The target is a nucleotide kinase from Caudoviricetes.

Target sequence: MDTKQFLEGQAKIEDERLQNLKESIIDTSIKLMNTPNIDFKNQSVYLNKLGEDIFILEHEYGKETEITIPDHYSGAVDVISFIEKNSEYSDFNACLIFNIIKYTTRLGRKDEEVKEISKIKNYYLRLKNHIVVGNSLG

Starting nanobody, numbered sequentially along its chain: QVKLEESGGGLVQAGGSLRLSCAASGSVDIIFPMGWFRQAPGKEREFVADIFMLSGYAYYADSVKGRFTIYRDNYKNTVYLQMNSLKPEDTAVYYCNAFAILLDEHYWGQGTQVTVSS

This is the structural model for those sequences.
Amino acid sequence: MDTKQFLEGQAKIEDERLQNLKESIIDTSIKLMNTPNIDFKNQSVYLNKLGEDIFILEHEYGKETEITIPDHYSGAVDVISFIEKNSEYSDFNACLIFNIIKYTTRLGRKDEEVKEISKIKNYYLRLKNHIVVGNSLG
Amino acid sequence: QVKLEESGGGLVQAGGSLRLSCAASGSVDIIFPMGWFRQAPGKEREFVADIFMLSGYAYYADSVKGRFTIYRDNYKNTVYLQMNSLKPEDTAVYYCNAFAILLDEHYWGQGTQVTVSS
Repeated sequence: MDTKQFLEGQAKIEDERLQNLKESIIDTSIKLMNTPNIDFKNQSVYLNKLGEDIFILEHEYGKETEITIPDHYSGAVDVISFIEKNSEYSDFNACLIFNIIKYTTRLGRKDEEVKEISKIKNYYLRLKNHIVVGNSLG
Repeated sequence: QVKLEESGGGLVQAGGSLRLSCAASGSVDIIFPMGWFRQAPGKEREFVADIFMLSGYAYYADSVKGRFTIYRDNYKNTVYLQMNSLKPEDTAVYYCNAFAILLDEHYWGQGTQVTVSS
């Protein structure tokens, strides 16, 4: 089952531009998940493509001015940080990619779209920083 | 490092046209949006237009929609801003901007003056 067939099996979205953008985000996320950790060239290509798609998504369907760093911190070690400390590098990356795909698949609910786009962008930024910090760009 | 070189500014009469160019050099295989901002004297720098280099998706400030067109040449790593139907309100220093997504860094050109006379 390819991404187009998967999305057609979810709640129908009549906005063809949004549907195509969701398809691109999910396809690129899968390619990144399957890119070996030592293949920094292809990781960078997919991170840049994913970043472009998510920024376009935010511009067209989200708030253009606000990305909040997690506003739900309780002051304790958060779940993402706990998983990071207790997982292998590639398993943690897969966890972040899973969430990008999950929230991208859910897009199409008008009353929650801005919040879901913020989550997609936040998971992407965490993933990007984790990969970039883990691999020297120098 | 990415370095940005702007050109094409100048003096033009209202209703006229100019084309700005911005050539990127250095680590240009880092894919990022490129675009233009402008700053009139005594005002804050404001967004004009942006283009994503992979997809070609472009977007514009409302004040320039329909008059300005941004486009790219990936072979030259260059973006162009075609400015038509220029108004005195378009008078500003125009800055090229590139955002390197992976580095979380903005790069700026030195600016080029555009002056639109009445």

All structures and outcomes described here are predictions, with no binding measurements behind them.

The first variant, I101W/L102W in the binder's CDR3, is predicted to be strongly deleterious. In the starting design, Ile101 lies against target Gly51, Phe55 and Tyr124, while Leu102 meets target Ser44, Leu47, Asn48 and Lys128. With both tryptophans present, the model cannot place the binder reliably. Two adjacent indole rings may be too bulky for this helical surface, although neither change can be blamed individually.

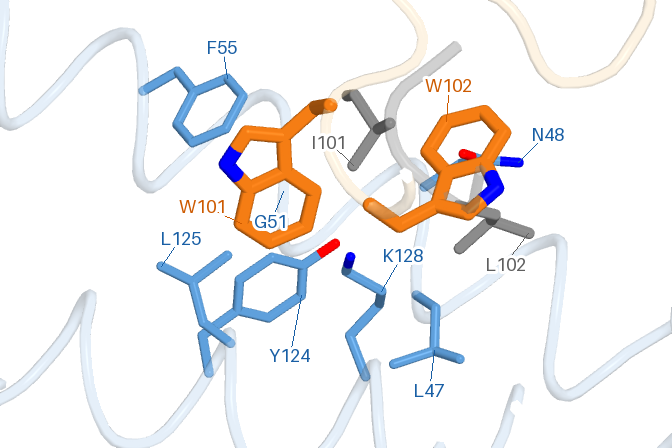
I101W/L102W laid onto the starting pose near target Leu47, Phe55, Tyr124 and Lys128, with old side chains in gray, new ones in orange and target residues in blue. Dashes in these pictures mark polar contacts in a single prediction; the discussion ignores those that don't recur across predictions.

Predicted affinity also decreases sharply with Y59Q/F99M. The binder gives up two aromatic contacts, Tyr59 in CDR2 with target His59 and Phe99 in CDR3 with target Phe55, and no dependable binding mode emerges. Flexible side chains may substitute poorly for these flat rings, but the two effects are not separated.

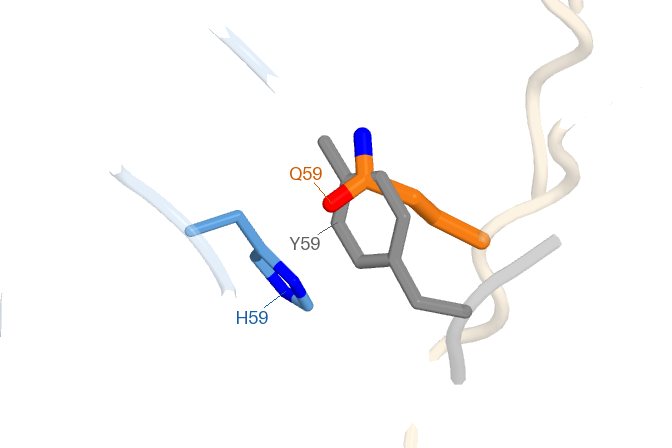
Y59Q beside target His59.

The single change S55T is computed to be unfavorable. Binder Ser55, in CDR2, hydrogen-bonds to target Glu52 through both backbone and side chain. Threonine keeps the hydroxyl and adds only a methyl group, yet the variant's placement is uncertain, so the contacts offer no explanation.

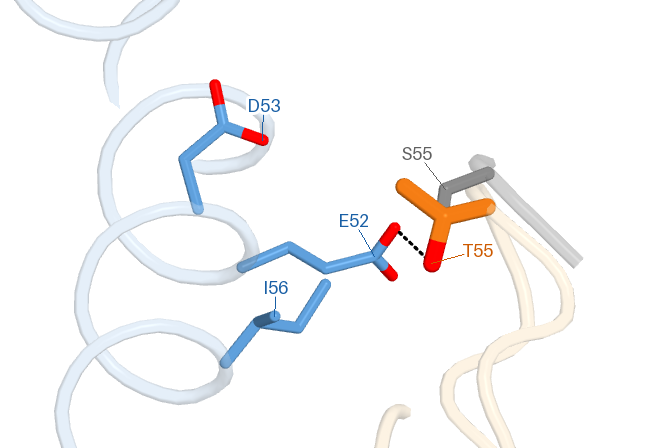
S55T with target Glu52, Asp53 and Ile56.

At the same position, S55M is predicted to be neutral. Methionine retains the backbone bond to target Glu52 and trades the side-chain bond for nonpolar contact with target Ile56, plausibly an even exchange. Nearby, the hydrogen bond to target Glu60 passes from binder Tyr57 to Tyr59. The starting design remains the incumbent.

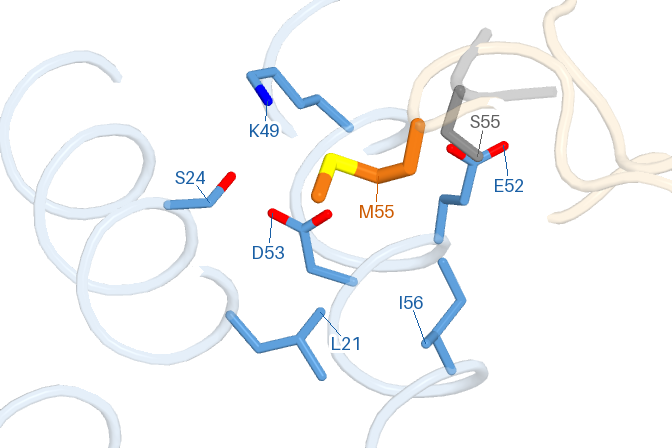
S55M among target Leu21, Lys49, Glu52, Asp53 and Ile56.

With M53A/I101L, predicted affinity increases. Binder Ala53 makes the same backbone hydrogen bond to target Glu52 as methionine did, suggesting that a long side chain is unnecessary there. Leu101 stays against target Gly51, loses the contacts with Phe55 and Tyr124, and gains a backbone hydrogen bond to target Lys128. Binder Tyr59 also reaches target Phe55. The new bond may help anchor CDR3, but the gain belongs to the pair of changes, and both are carried forward.

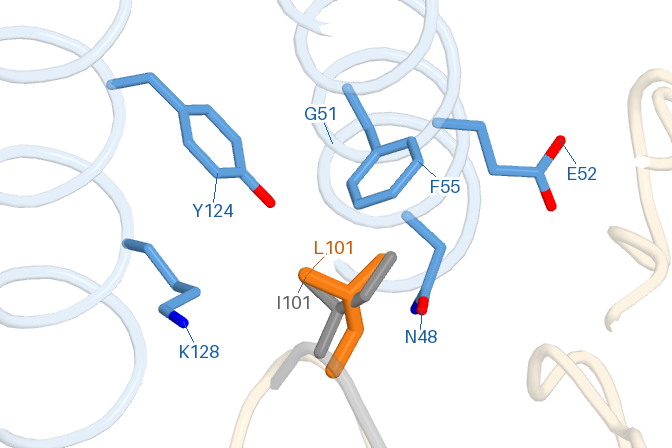
I101L with target Gly51, Phe55, Tyr124 and Lys128.

F52Y makes the new incumbent much less likely to bind, by the model. Binder Phe52, in CDR2, rests against target Glu52, Phe55 and Ile56, and tyrosine loses the Phe55 contact. Binder Leu54 also parts from target Asn48, and Tyr57 from target Glu60. New contacts, including binder Phe32 with target Glu52 and Leu101 with target Phe55, apparently do not compensate. In this pose, accommodating the added hydroxyl may disturb the loop.

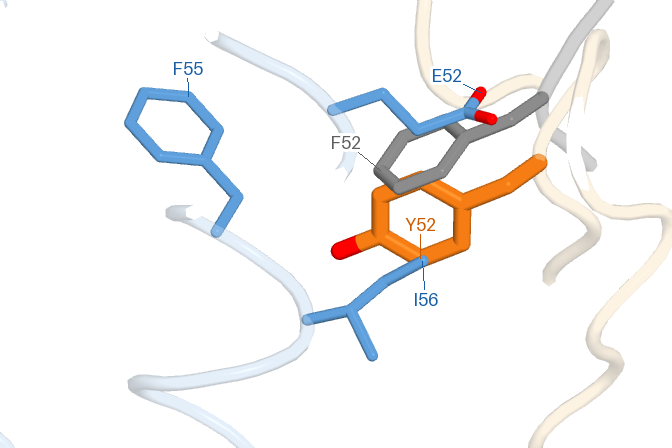
F52Y against target Glu52, Phe55 and Ile56.

L101Y is predicted to be deleterious. Binder Tyr101 preserves the contact with target Gly51 and the backbone bond to Lys128, and additionally touches target Tyr124. The contacts therefore do not account for the decline, and they show that an added contact need not improve a design.

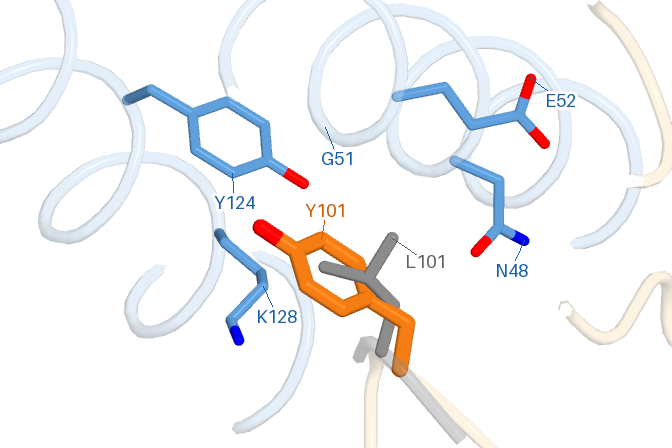
L101Y near target Gly51, Tyr124 and Lys128.

The CDR1 change P33K is computed to be favorable. Binder Pro33 has no consistent contact with the target, and lysine only grazes target Phe55. The pose shifts, however, and the neighboring binder Phe32 comes to lie against target Gly51, Glu52 and Phe55. Binder Ile31 leaves target Asn48, and Tyr57 loses its bond to target Glu60. The benefit is probably indirect: removing proline's backbone constraint may let the loop present the Phe32 ring. This variant becomes the incumbent.

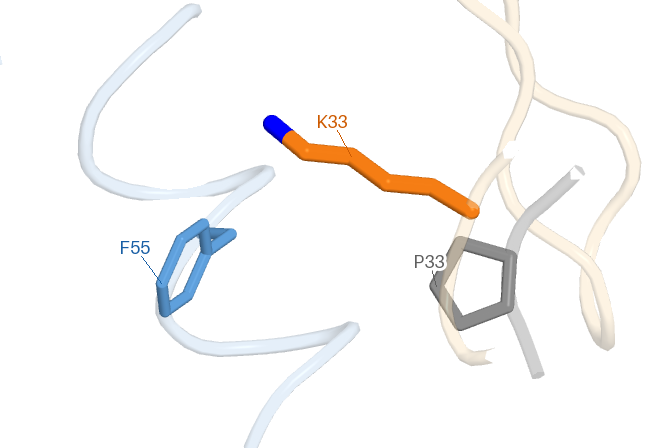
P33K beside target Phe55.

On this background, F52Y/S55T leaves predicted affinity essentially unchanged. Binder Tyr52 now keeps the contacts with target Glu52, Phe55 and Ile56, while Thr55 retains the hydrogen bonds to Glu52 and adds packing against Glu52 and Ile56. Each change was unfavorable alone in an earlier design, so the shifted pose may be more accommodating. Neither is adopted.

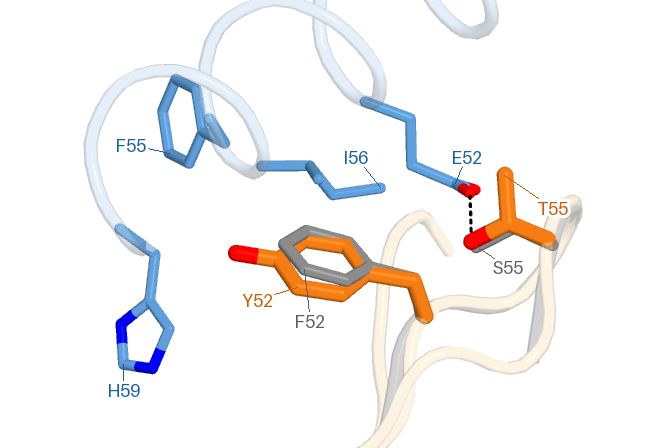
F52Y/S55T with target Glu52, Phe55, Ile56 and His59.

S55T/E105I is predicted to be neutral. Binder Thr55 again bonds to target Glu52 and touches Ile56. Position 105 in CDR3 makes no lasting target contact as either glutamate or isoleucine, which may be why removing its charge has little apparent effect.

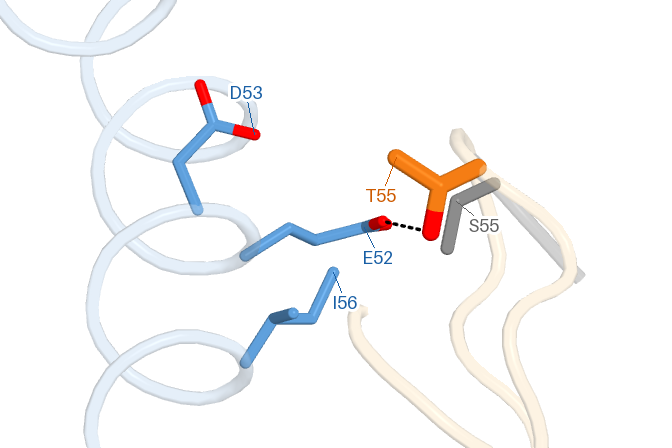
S55T near target Glu52, Asp53 and Ile56.

With S55T alone, the binder is about as likely to bind as the incumbent, by the model. The hydroxyl still serves the carboxylate of target Glu52, and the added contact with target Ile56 brings no evident gain. Because the same change was unfavorable in the starting design, its effect appears to depend on the surrounding interface.

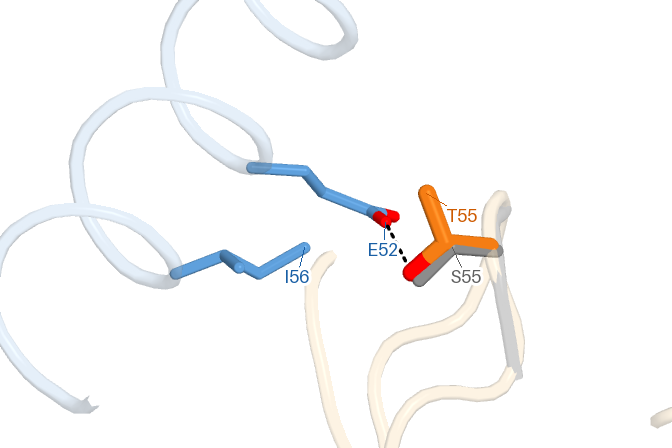
S55T alongside target Glu52 and Ile56.

F52N/D104E is computed to be highly unfavorable. In the incumbent, binder Phe52 covers target Glu52, Phe55 and Ile56, and Asp104 in CDR3 forms a salt bridge with target Lys128. The variant has no reliable placement. Small, polar asparagine is presumably a poor match for the nonpolar patch, while glutamate keeps the charge but alters its reach. Either change, or both, could be responsible.

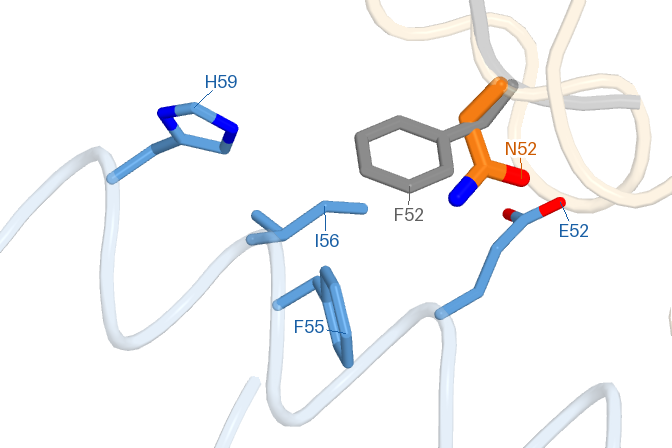
F52N laid onto the incumbent's pose, with target Glu52, Phe55, Ile56 and His59.

Predicted affinity holds steady with S55T/A58T. Binder Thr55 keeps its bonds to target Glu52 and lies against Glu52 and Ile56, while position 58 has no stable target contact before or after. Target Glu60 switches its hydrogen bond from binder Tyr59 to Tyr57, and binder Leu101 loses touch with target Phe55. The two tyrosines seem able to stand in for each other as donors to this carboxylate.

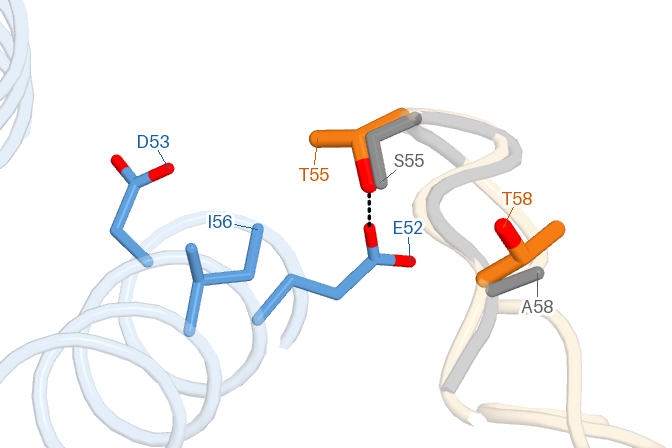
S55T/A58T with target Glu52, Asp53 and Ile56.

Applied alone to the incumbent, F52Y is predicted to be neutral. Tyrosine matches phenylalanine's contacts with target Glu52, Phe55 and Ile56. This variant differs from the strongly deleterious F52Y variant only by P33K, which suggests that the accompanying shift lets the ring carry a hydroxyl without leaving Phe55.

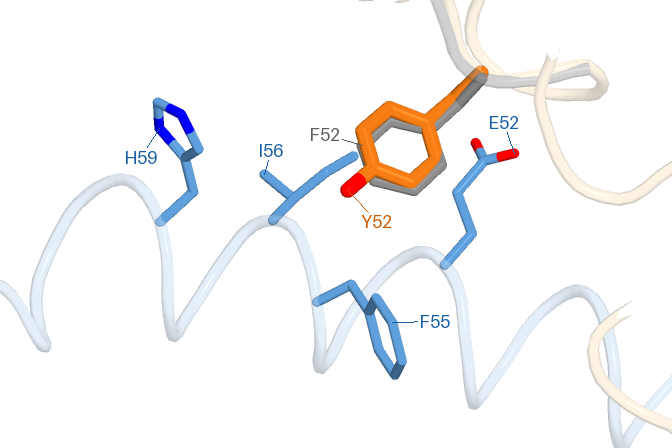
F52Y among target Glu52, Phe55, Ile56 and His59.

Y59L/L101F makes no appreciable difference to predicted affinity. Binder Leu59 still touches target His59 but has no hydroxyl for Glu60, which binder Tyr57 takes over. Phe101 keeps the contacts with target Phe55 and Tyr124 and leans against Lys128, but its backbone bond to that lysine disappears, as does the salt bridge from binder Asp104. Binder Leu102 gains target Val132. Added nonpolar contact may offset the lost polar interactions.

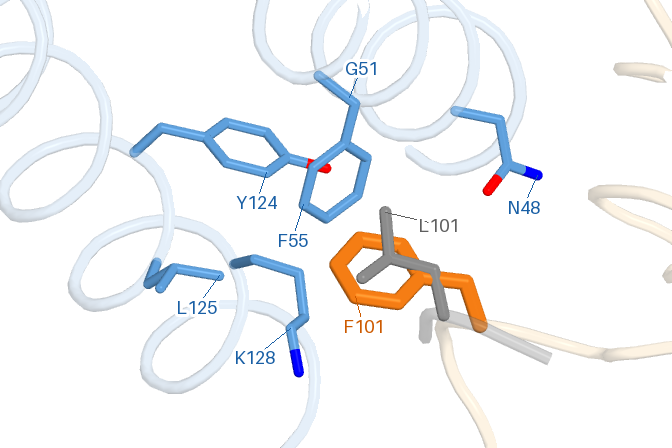
L101F with target Gly51, Phe55, Tyr124 and Lys128.

The variant V28T/L101I is computed to be neither favorable nor unfavorable. Binder position 28, in CDR1, has no persistent target contact in either form. Ile101, the original residue, now reproduces leucine's contacts with target Phe55 and Tyr124 and its backbone bond to Lys128, so that bond does not require leucine. Binder Leu102 exchanges target Asn48 for Val132.

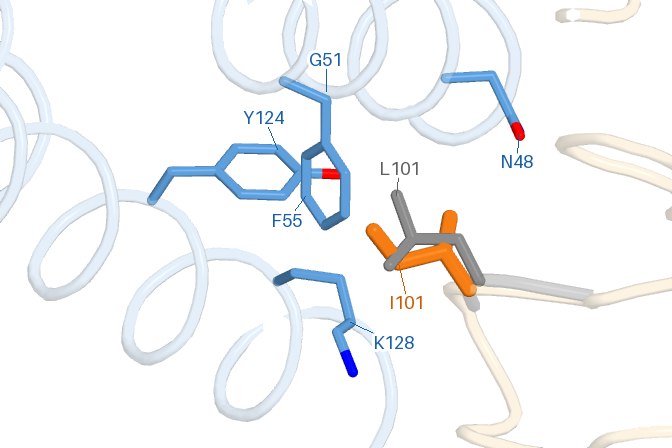
L101I near target Asn48, Phe55, Tyr124 and Lys128.

By the model, L103E leaves the likelihood of binding about the same. Although this CDR3 position lies between two contacting residues, neither leucine nor glutamate engages the target consistently, which probably explains why a new charge is tolerated.

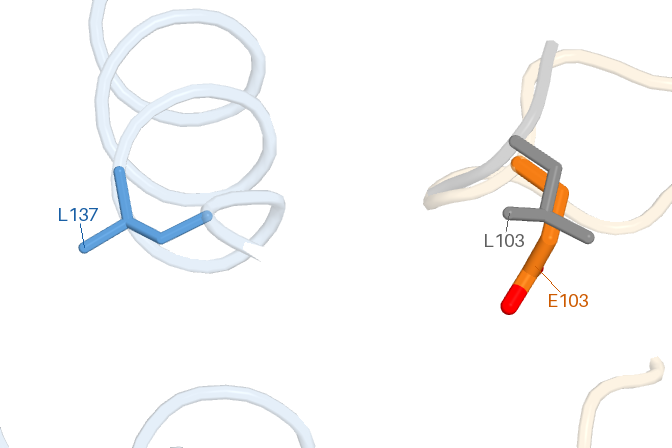
L103E with target Leu137.

L54G is predicted to be neutral. Binder Leu54 lies against target Asn48, Lys49 and Glu52, and glycine gives up that packing while keeping the backbone hydrogen bond to Glu52. At this CDR2 position, the backbone appears to matter more than the side chain. The incumbent is retained.

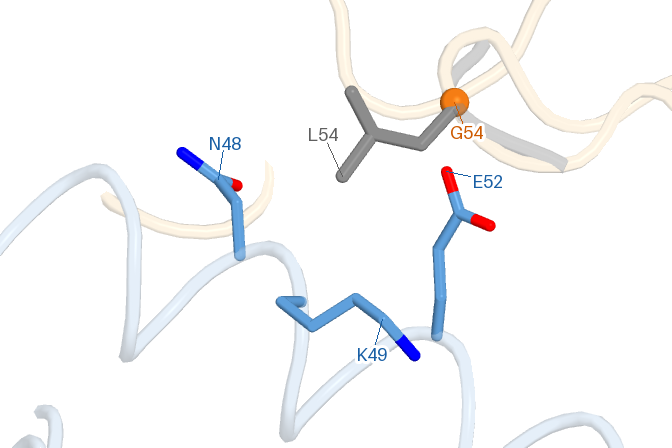
L54G beside target Asn48, Lys49 and Glu52.

The best design overall carries P33K/M53A/I101L. By the model, it is far more likely to bind than the starting nanobody, although confidence in its interface is moderate.

Final sequence: QVKLEESGGGLVQAGGSLRLSCAASGSVDIIFKMGWFRQAPGKEREFVADIFALSGYAYYADSVKGRFTIYRDNYKNTVYLQMNSLKPEDTAVYYCNAFALLLDEHYWGQGTQVTVSS

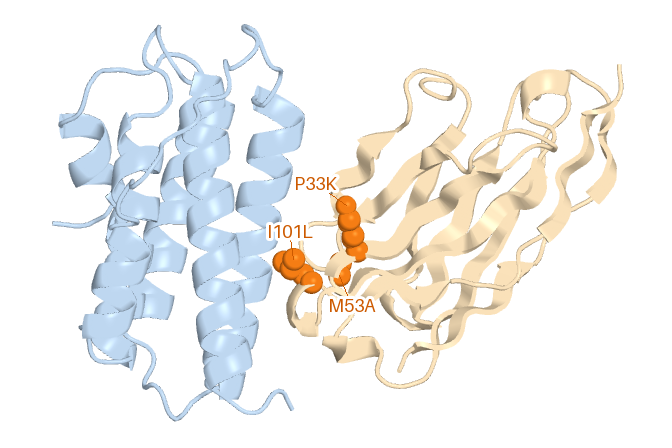
The final complex, with the target in pale blue, the binder in pale orange and the side chains changed by P33K/M53A/I101L as orange spheres.

The predictions favor a binder that covers the target's helical surface around Gly51, Phe55, Ile56 and Tyr124 with nonpolar groups and bonds to the charged residues beside it. Aromatic rings at binder positions 32 and 52 meet target Phe55. Lysine is preferred to proline at 33, apparently because it lets Phe32 engage, and phenylalanine is the safer ring at 52, since tyrosine is tolerated only after P33K. The binder backbone at 53 to 55 holds target Glu52, and small side chains suffice there, with serine a dependable choice at 55. A tyrosine at 57 or 59 supplies the hydrogen bond to target Glu60.

In CDR3, the predictions favor a medium-sized hydrophobic residue at 101, leucine or isoleucine, with its backbone bonded to target Lys128; phenylalanine is tolerated alongside Y59L. Binder Leu102 and Asp104 complete this side of the interface, although one neutral variant lacks the salt bridge. Changes tried at the noncontacting positions 28, 58, 103 and 105 bring no predicted gain. The changes to avoid are L101Y and the pairs I101W/L102W, Y59Q/F99M and F52N/D104E, which suggest caution about crowding CDR3 with large rings or stripping aromatic contacts from target Phe55.